# Tuning a minibinder against a Lactobacillus DUF6978 protein

The starting design is a 73-residue minibinder that lays its first strand alongside a strand of the target, a DUF6978 family protein from Lactobacillus, and rests its helix against a target helix. Every structure here, and every gain or loss, is a computed estimate rather than a measurement.

Target sequence: MYNLDNLTDSEVKLLISESKHALKDLAFNITLGKFKLDKKLISNNNNIEYRFCAYRGSWAPKYSIHIRFEENNLHLVRLCINGLKHHNHDKTIVSGNHIHIYTTSSGSYEEYAYELSNFPFDKNKDLGAALDDFMCYTHIK

Starting binder: EELVLSIRIPRKGRSPFVTVILYVGGKPLVRILYNRRTKKMTVRLFPIDPKTKVDKELAAKQLSTGLRIAKRN

This is the structural model for those sequences.
Amino acid sequence: MYNLDNLTDSEVKLLISESKHALKDLAFNITLGKFKLDKKLISNNNNIEYRFCAYRGSWAPKYSIHIRFEENNLHLVRLCINGLKHHNHDKTIVSGNHIHIYTTSSGSYEEYAYELSNFPFDKNKDLGAALDDFMCYTHIK
Amino acid sequence: EELVLSIRIPRKGRSPFVTVILYVGGKPLVRILYNRRTKKMTVRLFPIDPKTKVDKELAAKQLSTGLRIAKRN
């Protein structure tokens, strides 16, 4: 049983890798302009529930995709493309193209941000292609 | 005319067909039915008003994305 308010790095890696599925048919309409996705998922292994979300406003190059826990609204993974620089608690700074991963290694929850270079995401992909990559990375089926 | 890529992935234990439809101006242009069980697909083209302007490069790009999503699921 996981404590979703205080996951270890090992538990985070396990939760990212677990297969997740939607309770209803997964349907979405990808437009060129504004876009919003918000779907409920459940883990195949442990009944943890997630919200799978994507957002693009009027400036099309900027978008984000995430999954967060339904129970506490804490993010597990969040991909940000063409957003703002992010300042981590440890003073590291990443560009507007980064991925956040759940961490508590500094003693409290943080969406610790990394540059994309070691992750299977490409800042030059459009939202539709990035959704595909994100579903692959988080094992959403 | 606005392009919309519509994707429907049936929940586990239902239809094996993932449906991908590309719309132009609210009307279907192309439908792909991908059978997740057999790995086969069928493609249907729909007639459109010949005056309808379609960005063919963007349409091809969106269809490629839709097919990639369908095949992964």

The binder's Leu5, Ile7 and Ile9 form backbone hydrogen bonds with the target's Ile30, Phe28 and Leu26, respectively, and its Arg8 makes a salt bridge to target Asp25. Across the interface, binder Arg68 and Arg72 pair with target Asp132. Each variant is built from the parent sequence, the best design so far, and compared with it.

## L3I/R72Q

The binder's Leu3 grazes target Ile30, Thr31 and Leu32, while its Arg72 pairs with target Asp132 and rests on Cys136. What happens with isoleucine and glutamine in their places?

The variant scores below the parent sequence and is dropped. It has no reliable docked model. Neutral glutamine cannot form a salt bridge, a plausible cost, though either swap could be responsible.

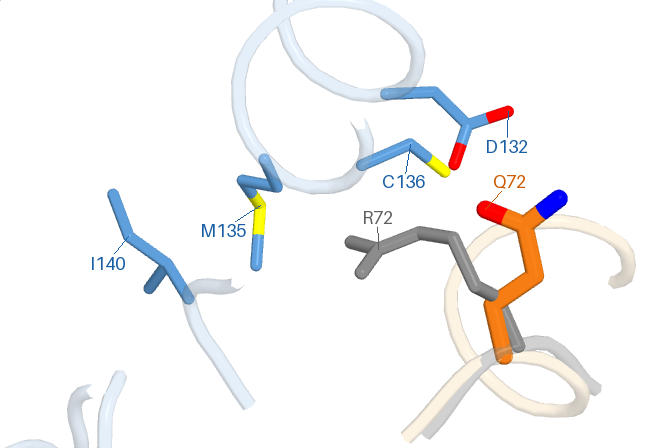
R72Q near target Asp132, Met135, Cys136 and Ile140, with the old side chain gray, the new one orange and the target's residues blue. Throughout, dashed lines are the polar contacts of just the one model drawn; a bond that most other predictions lack is treated as absent in the text.

## P10H/R72M

Binder Pro10, in the loop after the first strand, only brushes target Asp25. How does histidine fare there, with methionine replacing the Arg72 that pairs with target Asp132?

Predicted binding is weaker, and the parent sequence stays. The binder's position is again uncertain. Methionine offers length without charge, and histidine loosens a backbone that proline restrains; both may matter.

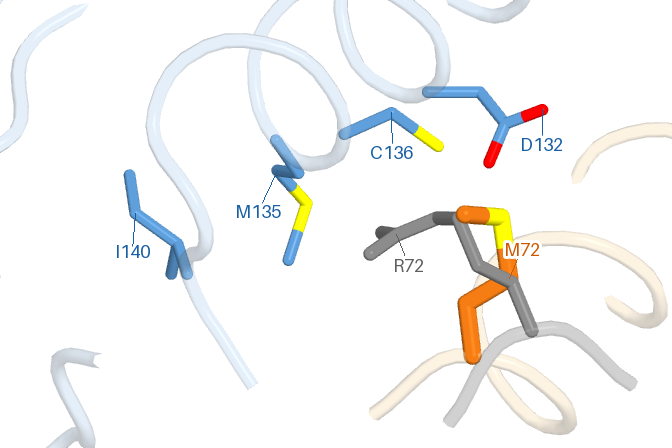
R72M beside target Asp132, Met135, Cys136 and Ile140.

## L3Q/I7V

Binder Leu3 lies lightly against target residues 30 to 32, and binder Ile7 sits on target Phe28. What comes of making the first polar and the second smaller?

The pair is predicted to stabilize the complex, and this becomes the parent sequence. Val7 keeps the backbone bond and side-chain contact with Phe28, while Gln3 skims target Ile30 and Leu32. Binder Arg11 now reaches target Leu23 and Lys24, and binder Lys12 meets target His21. These loop contacts may explain the gain, but cannot be traced to either swap.

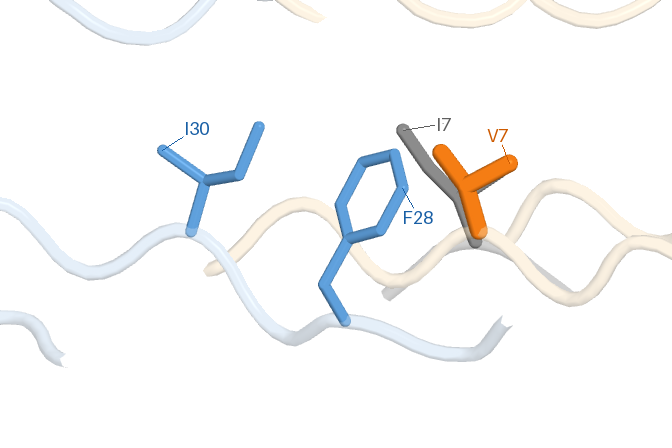
I7V with target Phe28 and Ile30.

## V7I/N73D

The binder's Val7 lies against target Phe28, and its terminal Asn73 against target Lys141. How does the calculation treat a return to isoleucine together with an acidic chain end?

It strongly favors them, and both are carried forward. Ile7 and Asp73 touch the same partners as their predecessors, and binder Lys12 leaves target His21. Isoleucine may cover Phe28 more fully, and aspartate may attract Lys141, although no salt bridge appears. Their shares cannot be separated.

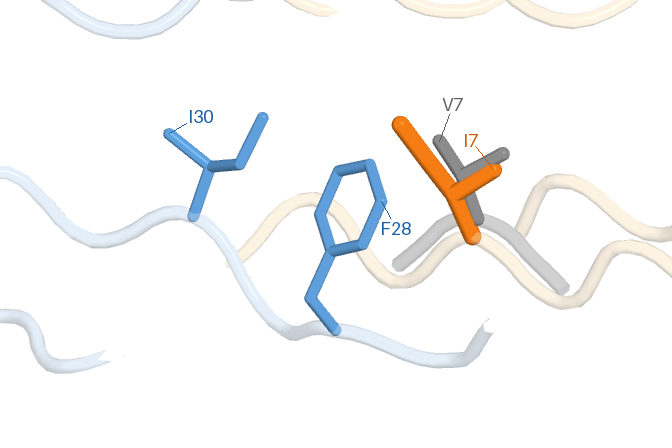
V7I with target Phe28 and Ile30.

## I7K

Binder Ile7 pairs its backbone with target Phe28 and leans on that residue's side chain. What does a long, charged lysine do here?

This swap alone is predicted to destabilize the complex greatly, and is discarded. No dependable pose emerges. Lysine probably brings a charge into nonpolar surroundings, and it lacks the branching near the backbone that makes isoleucine and valine good strand formers.

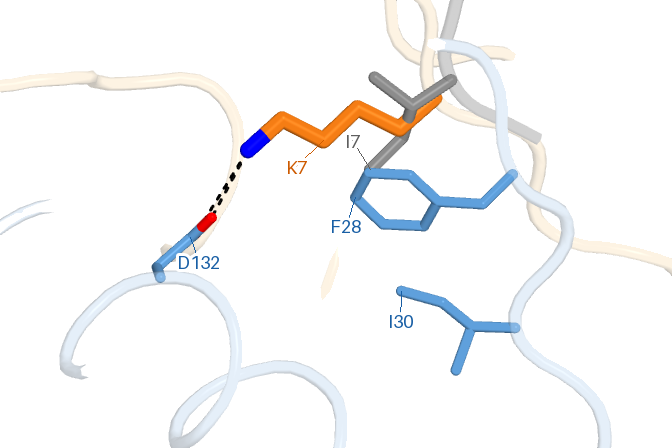
I7K among target Phe28, Ile30 and Asp132.

## P10K

Binder Pro10 makes only glancing contact with the target's acidic Asp25. What is the effect of putting a lysine beside that charge?

Predicted binding is much weaker, with no trustworthy placement, so proline stays. So light a contact does not explain the result. Proline's ring may hold the loop in shape as it leaves the strand, which would also fit the earlier histidine variant.

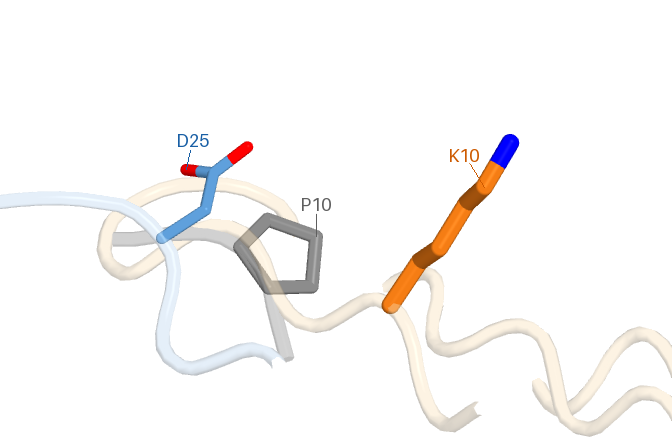
P10K near target Asp25, with the variant laid onto the earlier design's pose.

## E2R/L5F

Binder Glu2 just reaches target Thr31, and binder Leu5 meets target Ile30 through both backbone and side chain. Where does a charge reversal plus an aromatic ring leave the design?

It scores far below the parent sequence and is set aside. Arg2 and Phe5 nevertheless keep the old contacts, while binder Lys12 gains target His21 and binder Ile69 gains target Met135. The contacts do not account for the drop: touching more of the target need not improve the prediction.

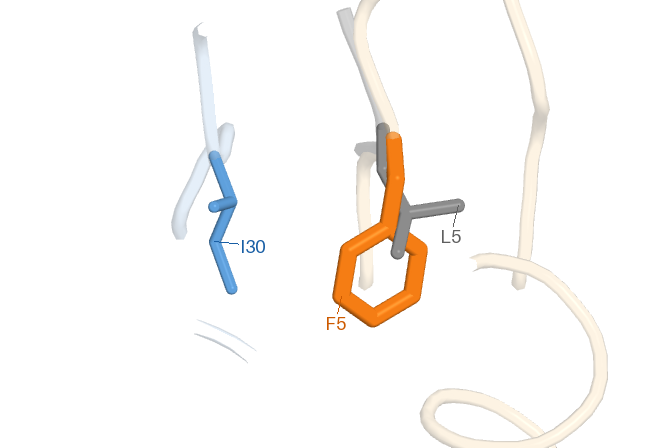
L5F against target Ile30.

## I9M/R11P

Binder Ile9 pairs with target Leu26. Binder Arg11 lies along target Leu23 and Lys24 and makes a backbone hydrogen bond to Asp25. How do methionine and proline serve in these roles?

Together they are predicted to diminish binding sharply, and neither is kept. The model cannot place the binder with confidence. Proline has neither arginine's reach nor a backbone NH to donate, and flexible methionine may support the strand less well than isoleucine.

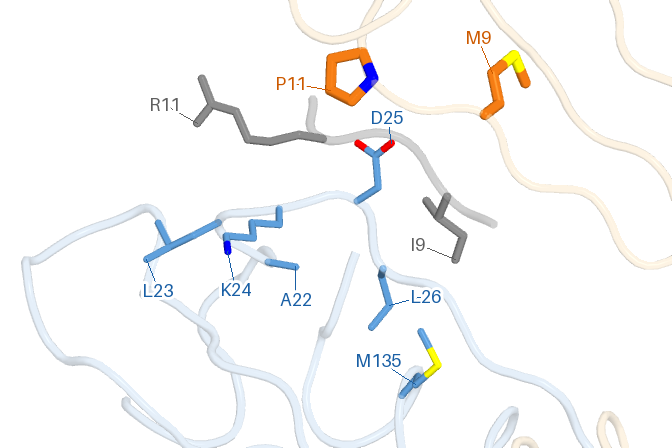
I9M/R11P laid onto the earlier design's pose, near target Ala22, Leu23, Lys24, Asp25, Leu26 and Met135.

## E2D/I69R

Binder Glu2 grazes target Thr31, while Ile69 on the binder's helix touches target Phe28 and Asp132. What follows from shortening the acid and placing arginine near that aspartate?

The calculation heavily disfavors the variant, which is dropped without a credible pose. Arginine could in principle pair with Asp132, but it would replace a nonpolar contact with Phe28 where binder Arg68 and Arg72 already supply positive charge. A role for Asp2 cannot be excluded.

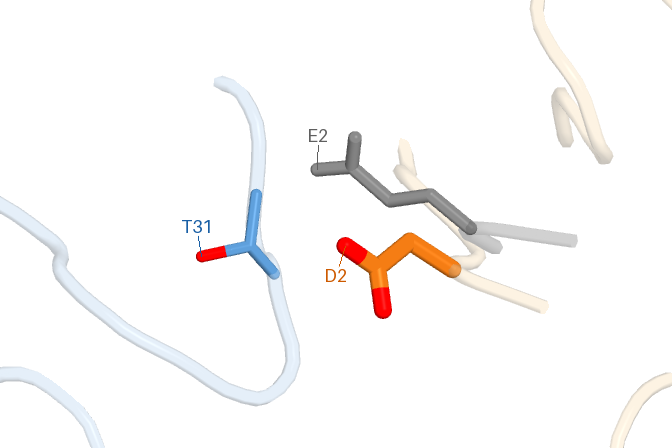
E2D near target Thr31, with the variant laid onto the earlier design's pose.

## I7L/R8E

Binder Ile7 rests on target Phe28, and binder Arg8 lies over target Ala27 and forms a salt bridge with Asp25. What do leucine and glutamate make of this stretch?

The variant scores well below the parent sequence, which stands. Its docking is unresolved. Glutamate would turn attraction to Asp25 into repulsion, a likely penalty, so leucine's own effect remains unknown.

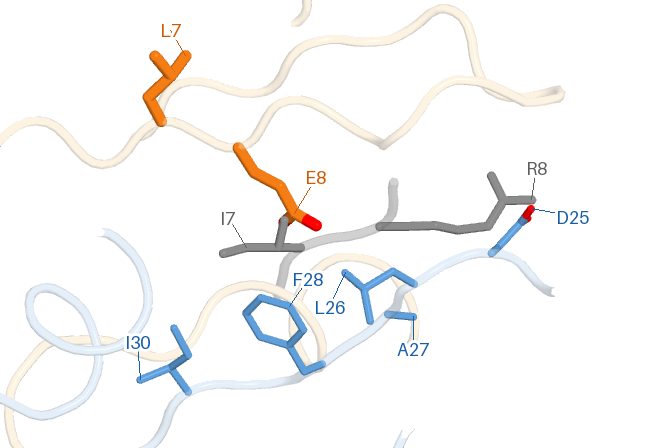
I7L/R8E laid onto the earlier design's pose, along target Asp25, Leu26, Ala27, Phe28 and Ile30.

## I9F

Binder Ile9 ends the first strand, hydrogen-bonded to target Leu26 and nestled against it. How does a larger hydrophobic side chain compare?

Phenylalanine is predicted to destabilize the complex severely, so isoleucine remains. No convincing arrangement is found. Because both residues are nonpolar, shape is the likelier issue: a rigid ring may not fit where the compact, branched chain does.

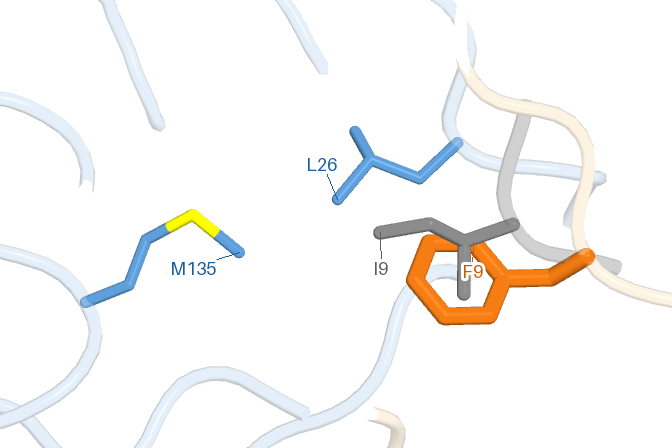
I9F near target Leu26 and Met135, laid onto the earlier design's pose.

## L5Y/R72I

Binder Leu5 sits on target Ile30. Binder Arg72 now touches target Met135 and holds Asp132 by a salt bridge and a hydrogen bond to its backbone. What results from tyrosine and isoleucine here?

Predicted binding is far weaker, the pose is uncertain, and both swaps are left behind. Isoleucine's side chain can make neither of arginine's polar links, and tyrosine may crowd the strand pairing. Either could drive the loss.

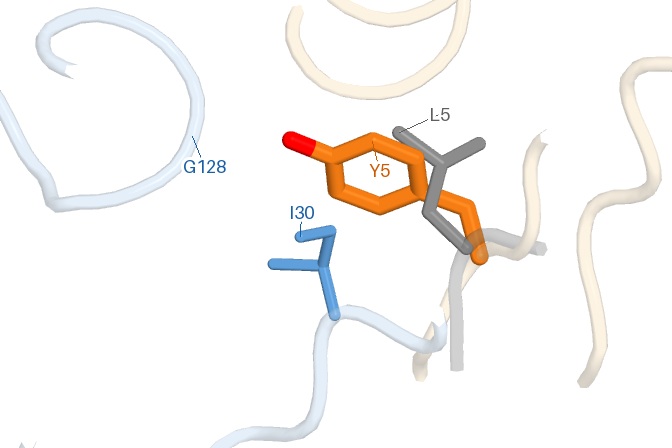
L5Y with target Ile30 and Gly128.

## Q62Y

Gln62, on the binder's helix, only skims target Ile30. What changes when it becomes tyrosine?

The swap is predicted to boost binding and joins the parent sequence. Tyr62 settles against Ile30 and hydrogen-bonds to the backbone of target Thr31, while binder Lys12 regains target His21. This single change earns the credit, probably because the ring covers a nonpolar surface while the hydroxyl finds a polar partner.

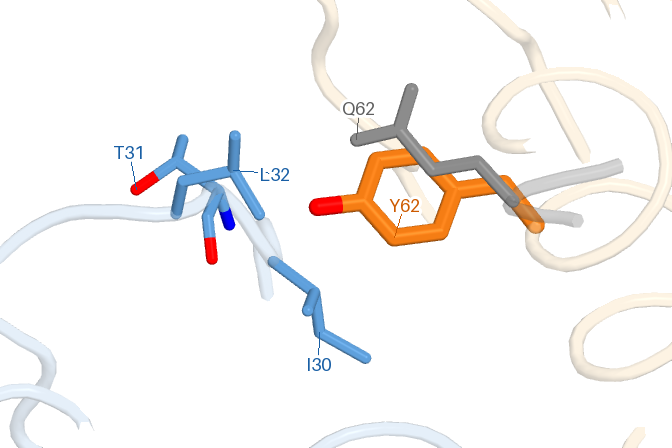
Q62Y beside target Ile30, Thr31 and Leu32.

## L5Y/Y62W

Binder Leu5 and Tyr62 both touch target Ile30, and Tyr62 also bonds to the backbone of target Thr31. How does enlarging both turn out?

The variant is strongly disfavored by the calculation and is not retained. Tyr5 keeps leucine's contacts, but Trp62 lies against target Thr31 and Leu32, giving up Ile30 and the hydrogen bond. Binder Ile69 also loses target Phe28, and binder Arg72 loses target Met135. The combined bulk may shift the binder's helix.

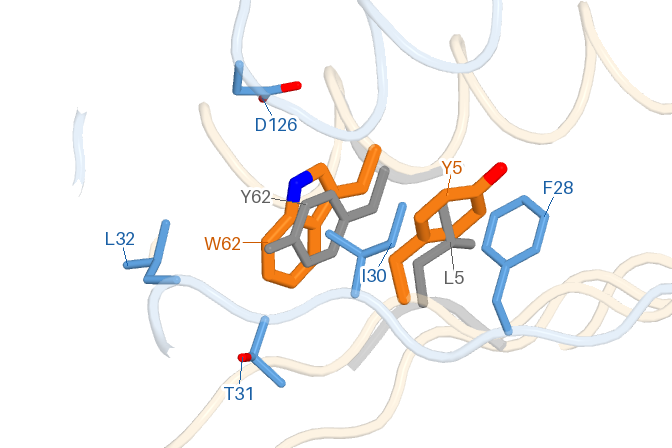
L5Y/Y62W among target Phe28, Ile30, Thr31, Leu32 and Asp126.

## I7F/R36E

Binder Ile7 lies on target Phe28, and binder Arg36, in a loop, lightly touches target Lys141. What does offering a ring to the ring and an acid to the lysine achieve?

The variant scores far below the parent sequence and is abandoned, with no reliable model of the complex. Phenylalanine may be too bulky for a site that accepts valine and isoleucine, but the charge reversal could also contribute.

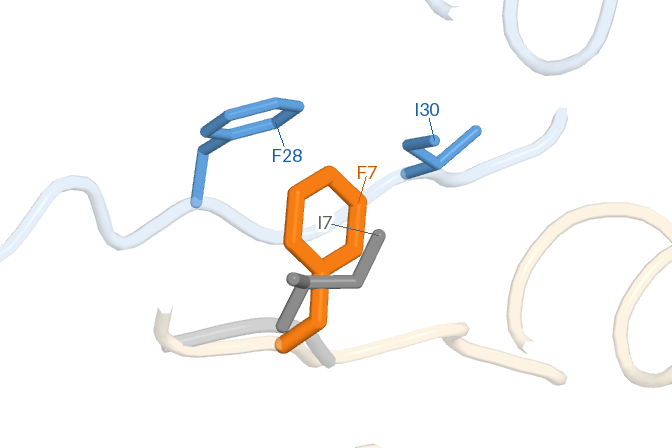
I7F near target Phe28 and Ile30.

## Q3R

Binder Gln3 brushes target Ile30 and Thr31. How much does an arginine at this edge matter?

It is predicted to diminish binding greatly, so glutamine stays. Arg3 additionally grazes target Leu32, while binder Leu58 loses its contact with Leu32 and binder Tyr62 loses its hydrogen bond to target Thr31. The long, charged side chain may disturb how the neighboring helix sits.

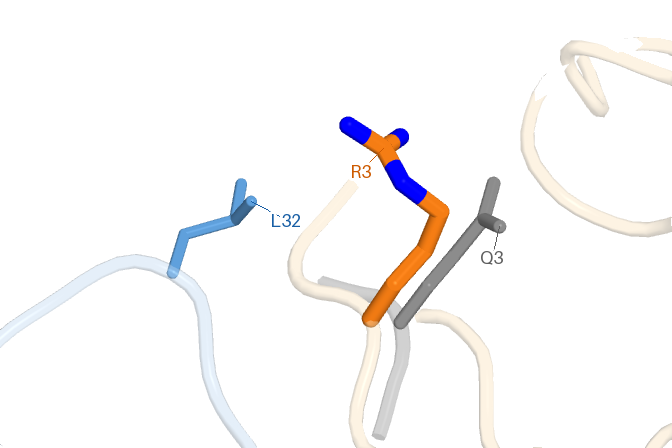
Q3R near target Leu32.

## The resulting design

The best design overall carries L3Q/Q62Y/N73D. It scores far above the starting binder, and its interface is modelled with confidence.

Final binder: EEQVLSIRIPRKGRSPFVTVILYVGGKPLVRILYNRRTKKMTVRLFPIDPKTKVDKELAAKYLSTGLRIAKRD

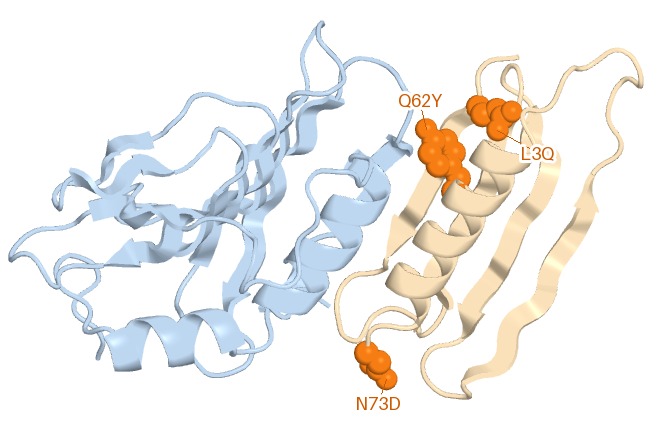
The whole final complex, with the target pale blue, the binder pale orange and the side chains that differ from the start as orange spheres.

## What this target wants

The predictions favor a binder strand paired with target Leu26, Phe28 and Ile30 through aliphatic residues: Leu5, Ile7 and Ile9. Lysine at binder position 7 and phenylalanine at 9 are each disfavored alone, and aromatics at 5 or 7 appear only in lower-scoring double swaps. Just beyond, the favored designs keep Pro10, with Arg8 and Arg11 engaging target Asp25.

On the binder's helix, the best-supported gain is Tyr62, whose ring meets target Ile30 and which bonds to the Thr31 backbone. Nonpolar Leu58 and Ile69 cover target Leu32 and Phe28, while Arg68 and Arg72 answer target Asp132. Every variant lacking Arg72 scores lower, though each carries another swap.

At the binder's ends, Gln3 and Asp73 belong to the favored design, without separate evidence that either improves on the original residue. The calculations advise against arginine at position 3, and suggest avoiding extra bulk or charge on the strand's nonpolar face and any loss of the arginines facing the target's aspartates.